# Editing a helical minibinder against a DUF2442 protein

The starting design was an 88-residue helical minibinder that lay across the strands of a DUF2442 domain-containing protein from a Myxococcales bacterium. All structures and outcomes here were predicted by computer, not measured.

Target sequence: MTDEPLAPEQRDHQGRLMLHLSPSTDRYFLRRTGEKLELELGAEAKDRFTSPSDVFWDYVVRDQGLSLYWERESGLWLVAGDASDENEAQLRSLAPRLRQHLNPERTA

Starting design: MSEEERERYERVAATVLETAKKYTKNGGRDRDELLRLVEERGFEGEDAKFARDLVDAIANAVIKPGRISPTNLGFAIRDYLKAFLAAN

Here is the predicted structure of the unmutated complex.
Amino acid sequence: MTDEPLAPEQRDHQGRLMLHLSPSTDRYFLRRTGEKLELELGAEAKDRFTSPSDVFWDYVVRDQGLSLYWERESGLWLVAGDASDENEAQLRSLAPRLRQHLNPERTA
Amino acid sequence: MSEEERERYERVAATVLETAKKYTKNGGRDRDELLRLVEERGFEGEDAKFARDLVDAIANAVIKPGRISPTNLGFAIRDYLKAFLAAN
């Protein structure tokens, strides 16, 4: 378990909200998060892109797109599918649950 | 488009992304210099054309606007590839 703090939220070049889920770069965390989305949160898996430095797993949850994004230096992120208020609200609702799943001893 | 063609374009995109990340991490900001580095990877035919298009996508979305970061480069490549595959 890493005790490193999460990075602050960011926006990509198109304004899509990005919420840090884990500073760990172990791809195990990507797999665990994908499993929770698919098995417990009703996510429908869509496209994937994999490279040595970046992995994108796209999903739709309740008709809103989002991505799990693994990046080699910063770890795992949850990313909005667009910049709409509804998509961002869903992201903010899901991120704490996914963070707790990945680090159940973390209270914040 | 066949699964083999899709996988080929994805490999080209991954290679261009790695090249761009290394170049910009070292302070590179010039589209033509990045293109030259990508061309040195030896792509041919349709792959070379696609690689050049990816360099232009990165340049226009990330480099010229001054928004270089590893995440922005990754998103620019993924977004272009996704749109390209959906259109073909």

Binder helix 1 ran along target residues F49 to D54. Helix 4 covered a hydrophobic patch formed by target M18, F56 and Y69 and made salt bridges to target R16 and D58, while the preceding loop reached target H13. Each variant was made by editing the parent, the best binder at that point.

## Variant 1

The edits were A to V at position 14, L to V at 17, A to S at 61 and F to Y at 75. The old residues met target S51, F49 and D54, H13, and the hydrophobic patch, respectively. In silico, the variant greatly underperformed the parent. Binder V17 lost target F49, and Y75 traded target D12 and M18 for R16. Poorer packing was plausible, though no edit was isolated.

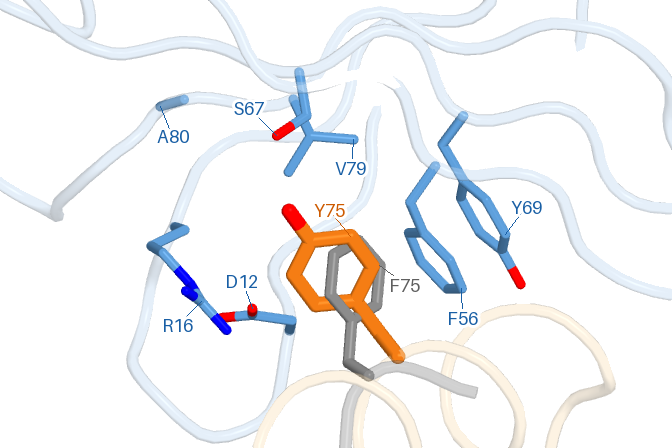
F to Y at position 75 (old side chain gray, new orange), with target R16, F56 and Y69 in blue. Each close-up shows one of several predicted models, with close polar atoms joined by dashes; the text follows the consensus of the predictions, so the two can differ.

## Variant 2

G to N at position 74 replaced a glycine that grazed target D54 and F56. This edit underperformed badly in silico, and no reliable binding arrangement emerged. Helix 4 probably lay too close to the target here to admit a side chain.

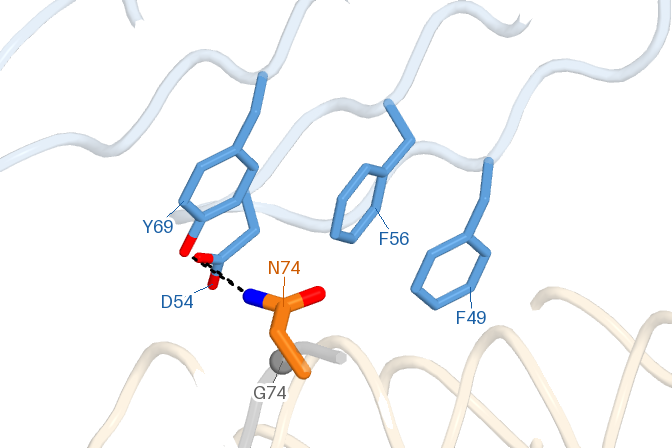
G to N at position 74, with target D54, F56 and Y69.

## Variant 3

R to M at position 67 came with I to A at 77. The arginine had packed against target H13 and hydrogen-bonded to its backbone; the isoleucine had touched target F49. The pair outperformed the parent in silico and was carried forward.

Binder M67 kept the packing, while A77 made no lasting contact. Binder V62 also reached target H13, and binder E10 bonded to the backbone of target T50. The helices may have settled more favorably, but neither edit could be credited alone.

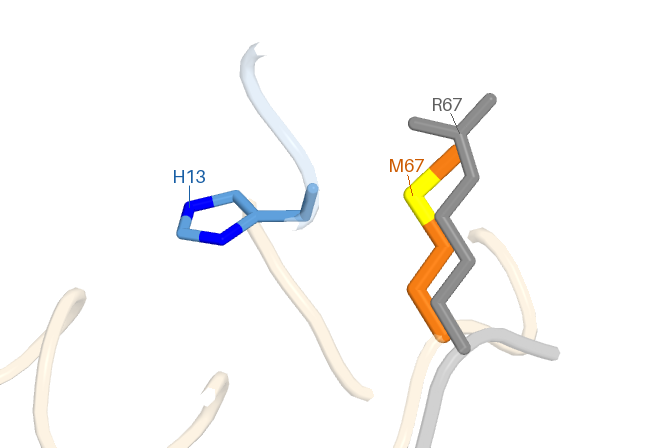
R to M at position 67, with target H13.

## Variant 4

A to R at position 76 lengthened a residue that skimmed target H13. The variant matched the parent in silico and was not kept. The arginine packed against target H13, but binder V62 and M67 lost their hold on it, suggesting an even exchange.

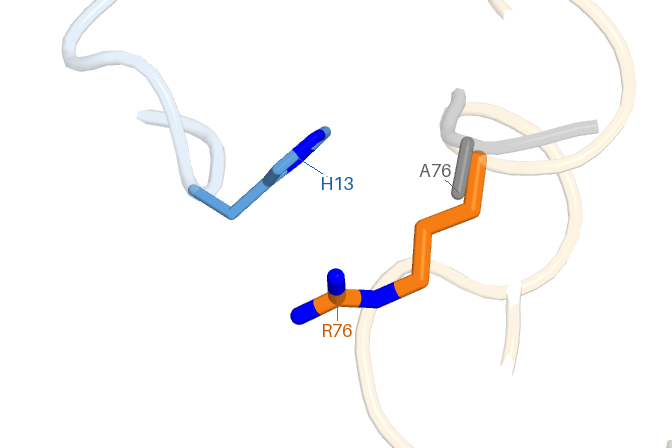
A to R at position 76, with target H13.

## Variant 5

G to D at position 74, beside target D54 and F56, accompanied D to N at 79, the salt-bridge partner of target R16. The result underperformed severely in silico and could not be placed with confidence. Crowding and repulsion from target D54 were likely causes, perhaps compounded by the charge removed at 79.

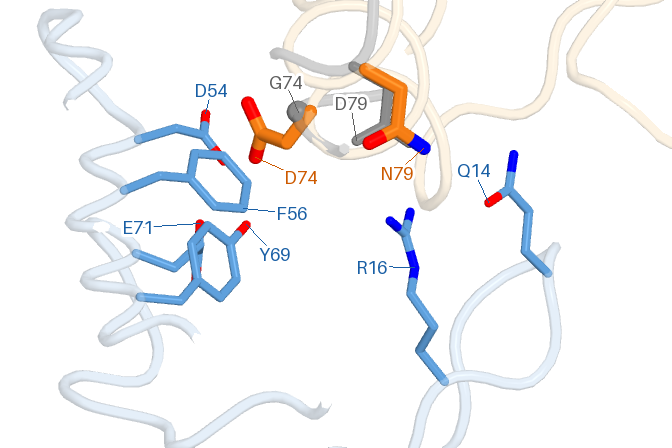
G to D at position 74 and D to N at 79, overlaid on the parent's pose, with target R16, D54 and F56.

## Variant 6

This variant combined E to Q at position 10, A to E at 14, F to Y at 75 and K to Q at 82. The original residues contacted target F49 and T50, S51, the hydrophobic patch, and D58, respectively. It underperformed by a wide margin in silico. Binder Q82 held target D58 by only a hydrogen bond, and binder Y75 left target Y69 while bonding to the backbone of target A80. Added bulk at 14 may also have displaced helix 1.

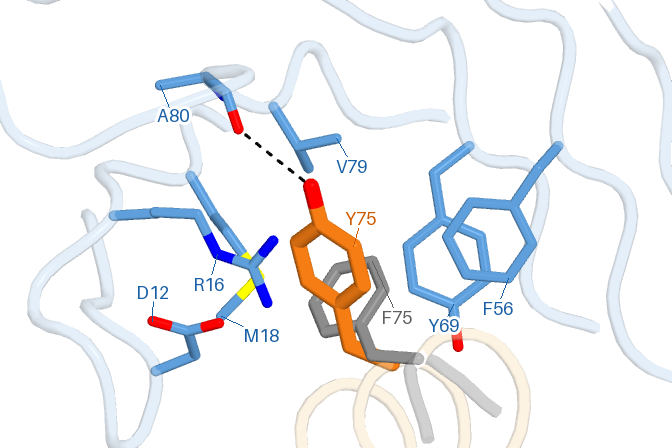
F to Y at position 75, with target F56, Y69 and A80.

## Variant 7

A to Y at position 14 enlarged a residue resting on target S51. In silico it underperformed heavily. The tyrosine additionally reached target P52, but binder A13 and L17 lost target F49. The ring probably wedged helix 1 away, consistent with the variants carrying valine or glutamate here.

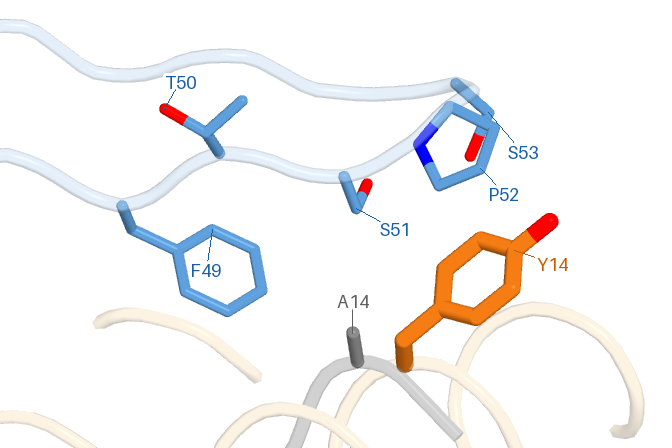
A to Y at position 14, with target F49, S51 and P52.

## Variant 8

F to L at position 75 replaced a ring touching target D12, M18, F56, Y69 and V79. The variant outperformed the parent in silico and took its place. Leucine packed against target D12, R16, F56 and V79, and the backbone of binder A61 bonded to target H13. A smaller hydrophobic side chain of this shape may have seated helix 4 better.

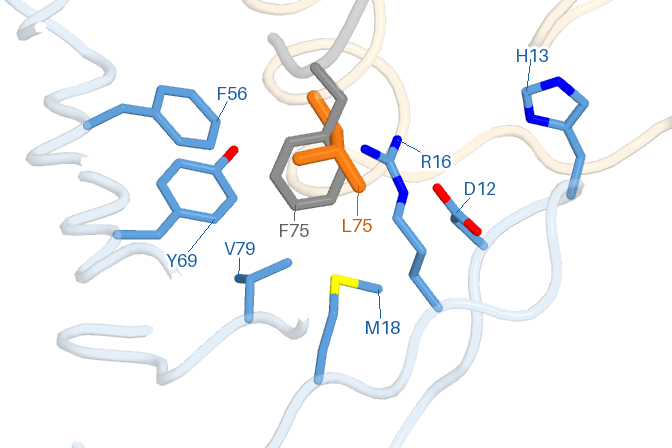
F to L at position 75, with target D12, R16, F56 and V79.

## Variant 9

The edits were K to V at position 21, G to Y at 74, L to F at 81 and K to R at 82. Binder K21 had paired with target D54 and E71, G74 had grazed target F56, L81 had touched target F49, and K82 had paired with target D58. The combination greatly underperformed in silico, leaving no dependable pose. Tyrosine at the apparently cramped position 74 was a likely contributor.

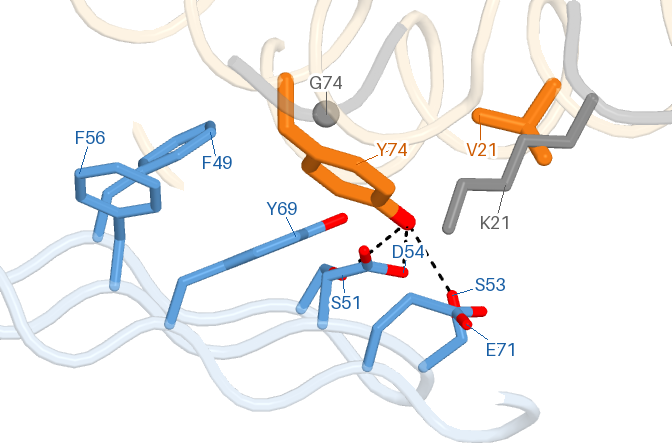
G to Y at position 74 and K to V at 21, with target D54, F56 and E71.

## Variant 10

A to V at position 61 altered a residue that touched target H13 and bonded to it through its own backbone. Valine underperformed alanine in silico. The packing survived but the hydrogen bond did not, perhaps because the branched side chain changed the spacing.

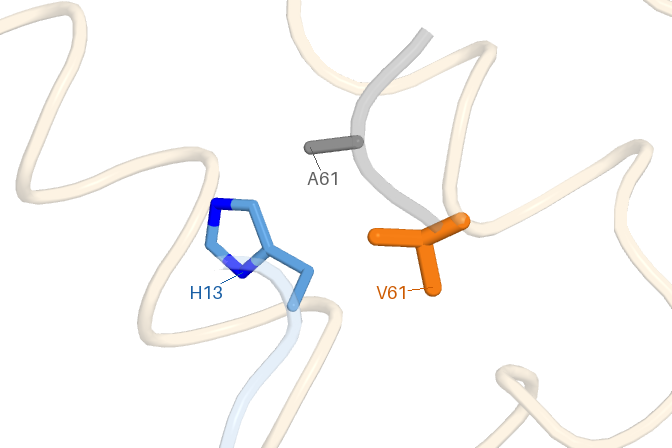
A to V at position 61, with target H13 and the parent overlaid on the new pose.

## Variant 11

L to F at position 17, A to E at 61, P to F at 70 and D to T at 79 changed residues contacting target D54, H13, Y69 and E71, and R16, respectively. Together they underperformed sharply in silico. Binder F17 reached target F49 and F70 reached target E73, but the backbone hydrogen bonds from 61 and 70 disappeared, and T79 offered target R16 only a hydrogen bond. These polar losses may have outweighed the added packing.

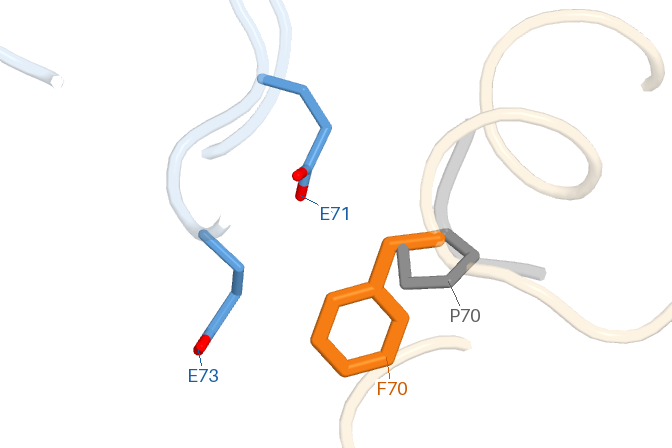
P to F at position 70, with target E71 and E73.

## Variant 12

A to Y at position 59 and I to V at 68 changed residues without stable target contacts. Performance in silico was about level, so the parent stayed. Neither new residue engaged the target, which probably explained the indifference.

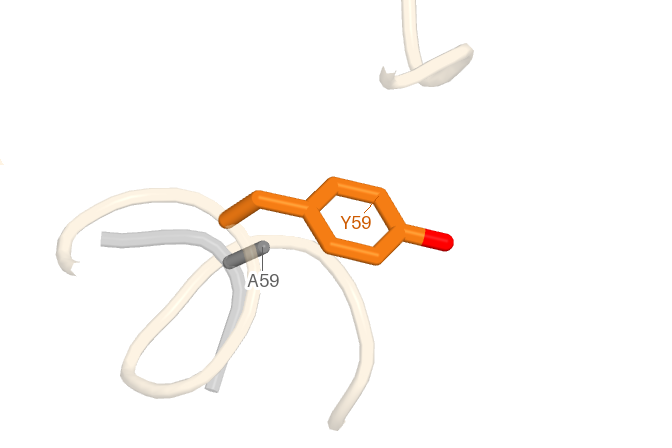
A to Y at position 59, with no target residue near enough to draw.

## Variant 13

K to N at position 21 replaced the lysine that formed salt bridges with target D54 and E71. The variant fell far behind, underperforming the parent in silico. Asparagine kept only a hydrogen bond to target D54, suggesting that this acidic site needed lysine's charge and reach.

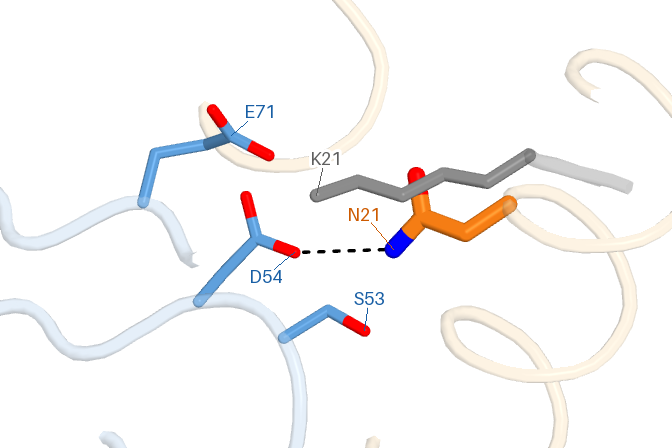
K to N at position 21, with target S53, D54 and E71.

## Variant 14

The edits were E to D at position 10, L to Y at 17, M to L at 67 and R to Q at 78. The old contacts included target F49, D54, H13 and D58, respectively. In silico, this set underperformed greatly. Binder Y17 bonded to target D54, but D10 disengaged. Binder Q78 lost target S67 and reduced the salt bridge with target D58 to a hydrogen bond, plausibly part of the cost.

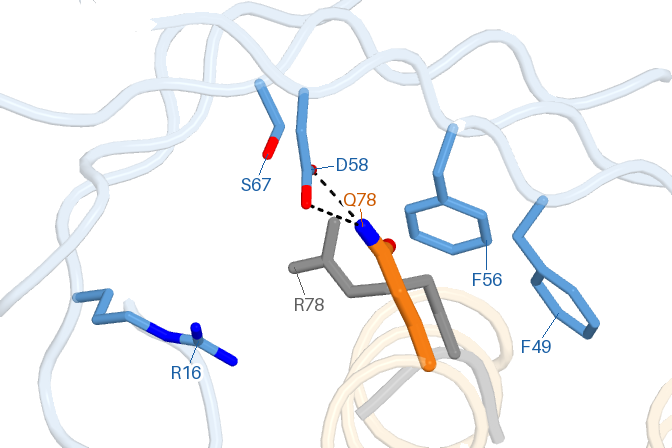
R to Q at position 78, with target F56, D58 and S67.

## Variant 15

Y to N at position 23, N to D at 60, T to Y at 71 and Y to H at 80 were made together. Only the threonine had engaged the target, bonding to its Q10 and Y69 and packing against its M18, Y69, E71 and W77. The variant outperformed the parent in silico, and all its edits were kept.

Binder Y71 retained the packing partners without the hydrogen bonds, while the other new residues stayed off the target. Its ring may have covered this partly aromatic surface better, although its effect was not isolated.

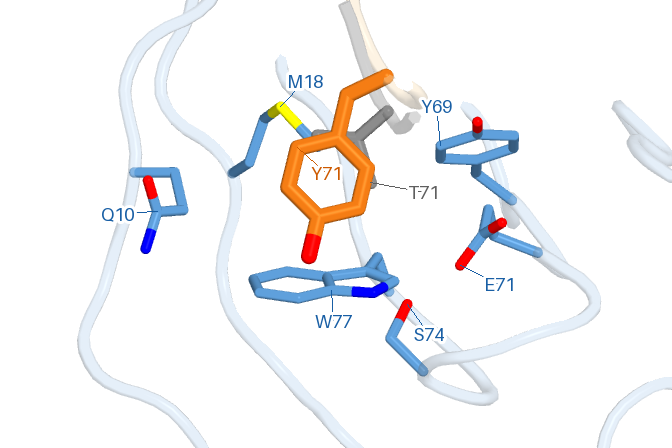
T to Y at position 71, with target M18, Y69 and W77.

## Variant 16

M to S at position 67 shortened a side chain lying against target H13. The edit underperformed in silico. Serine only brushed the histidine, suggesting that methionine's longer, nonpolar chain supplied useful packing.

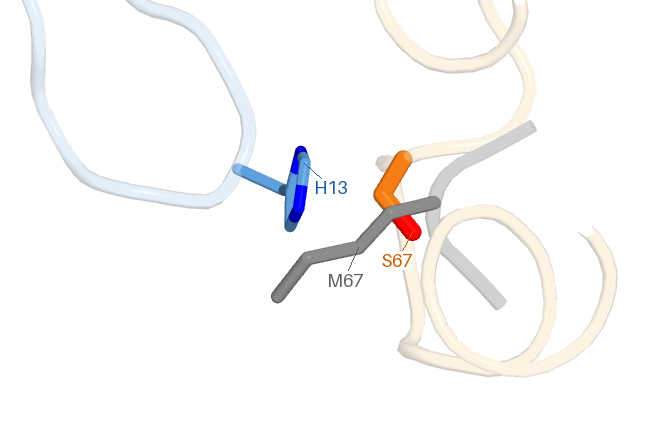
M to S at position 67, with target H13.

## Variant 17

E to Q at position 10 neutralized a residue that touched target F49 and bonded to the backbone of target T50. Variant and parent performed alike in silico, and the parent was retained. Glutamine merely grazed target R48 and F49, so the old contacts probably contributed little.

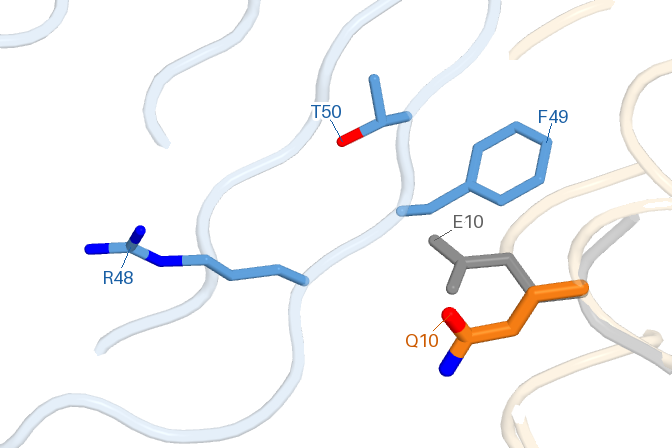
E to Q at position 10, with target R48, F49 and T50.

## Variant 18

This variant carried E to R at position 18, L to I at 75, R to M at 78 and K to M at 82. Binder E18 had bonded to target S51 and S53, L75 had touched target D12 and F56, and both basic residues had paired with target D58. It underperformed severely in silico. Binder R18 lost contact, while the other new residues still packed against the target. That packing apparently could not replace the hydrogen bonds and salt bridges.

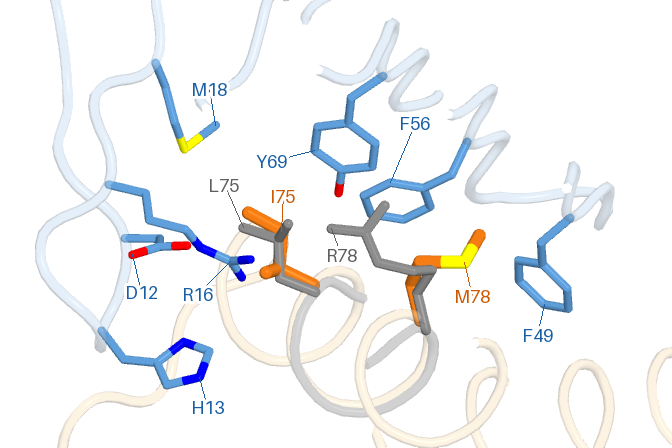
L to I at position 75 and R to M at 78, with target M18, F49 and F56.

## Variant 19

The edits were A to G at position 61, Y to P at 71, N to S at 72 and D to Y at 79. Binder A61 had skimmed target H13, N72 had bonded to it, Y71 had covered target Y69 and W77, and D79 had paired with target R16. The variant underperformed greatly in silico, and its placement was uncertain. Lost side-chain contacts or disturbed helices were possible causes, but no reliable structure could distinguish them.

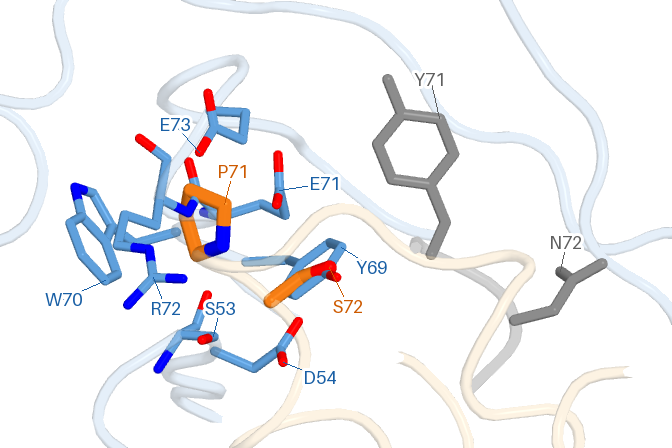
Y to P at position 71 and N to S at 72, overlaid on the parent's pose, with target Y69 and E71.

## What the target wants

Variant 15 was the best design and far outperformed the start in silico. It combined its own edits with those of variants 3 and 8, and its interface was predicted with confidence.

Final design: MSEEERERYERVAATVLETAKKNTKNGGRDRDELLRLVEERGFEGEDAKFARDLVDAIADAVIKPGMISPYNLGLAARDHLKAFLAAN

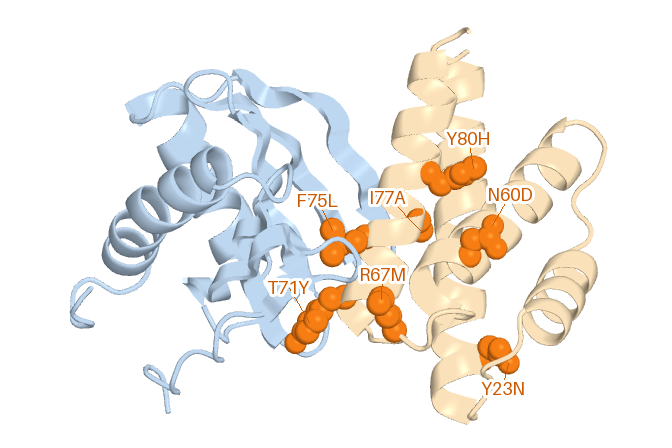
The final complex, with the target pale blue, the binder pale orange and side chains that differ from the start as orange spheres.

On binder helix 1, the predictions favored a small alanine at 14 and lysine at 21 facing target D54. Beside target H13, they favored alanine at 61 and methionine at 67. On helix 4, they favored glycine at 74 and leucine at 75 over target F56.

Combined edits gave weaker support for binder L17 against target F49, E18 bonding to target S51 and S53, Y71 over target Y69 and W77, and N72 at target H13. The same held for an acid at 79 facing target R16 and basic residues at 78 and 82 facing target D58. The predictions argued most clearly against adding bulk at 14 or 74 and against giving up the long, charged side chain at 21.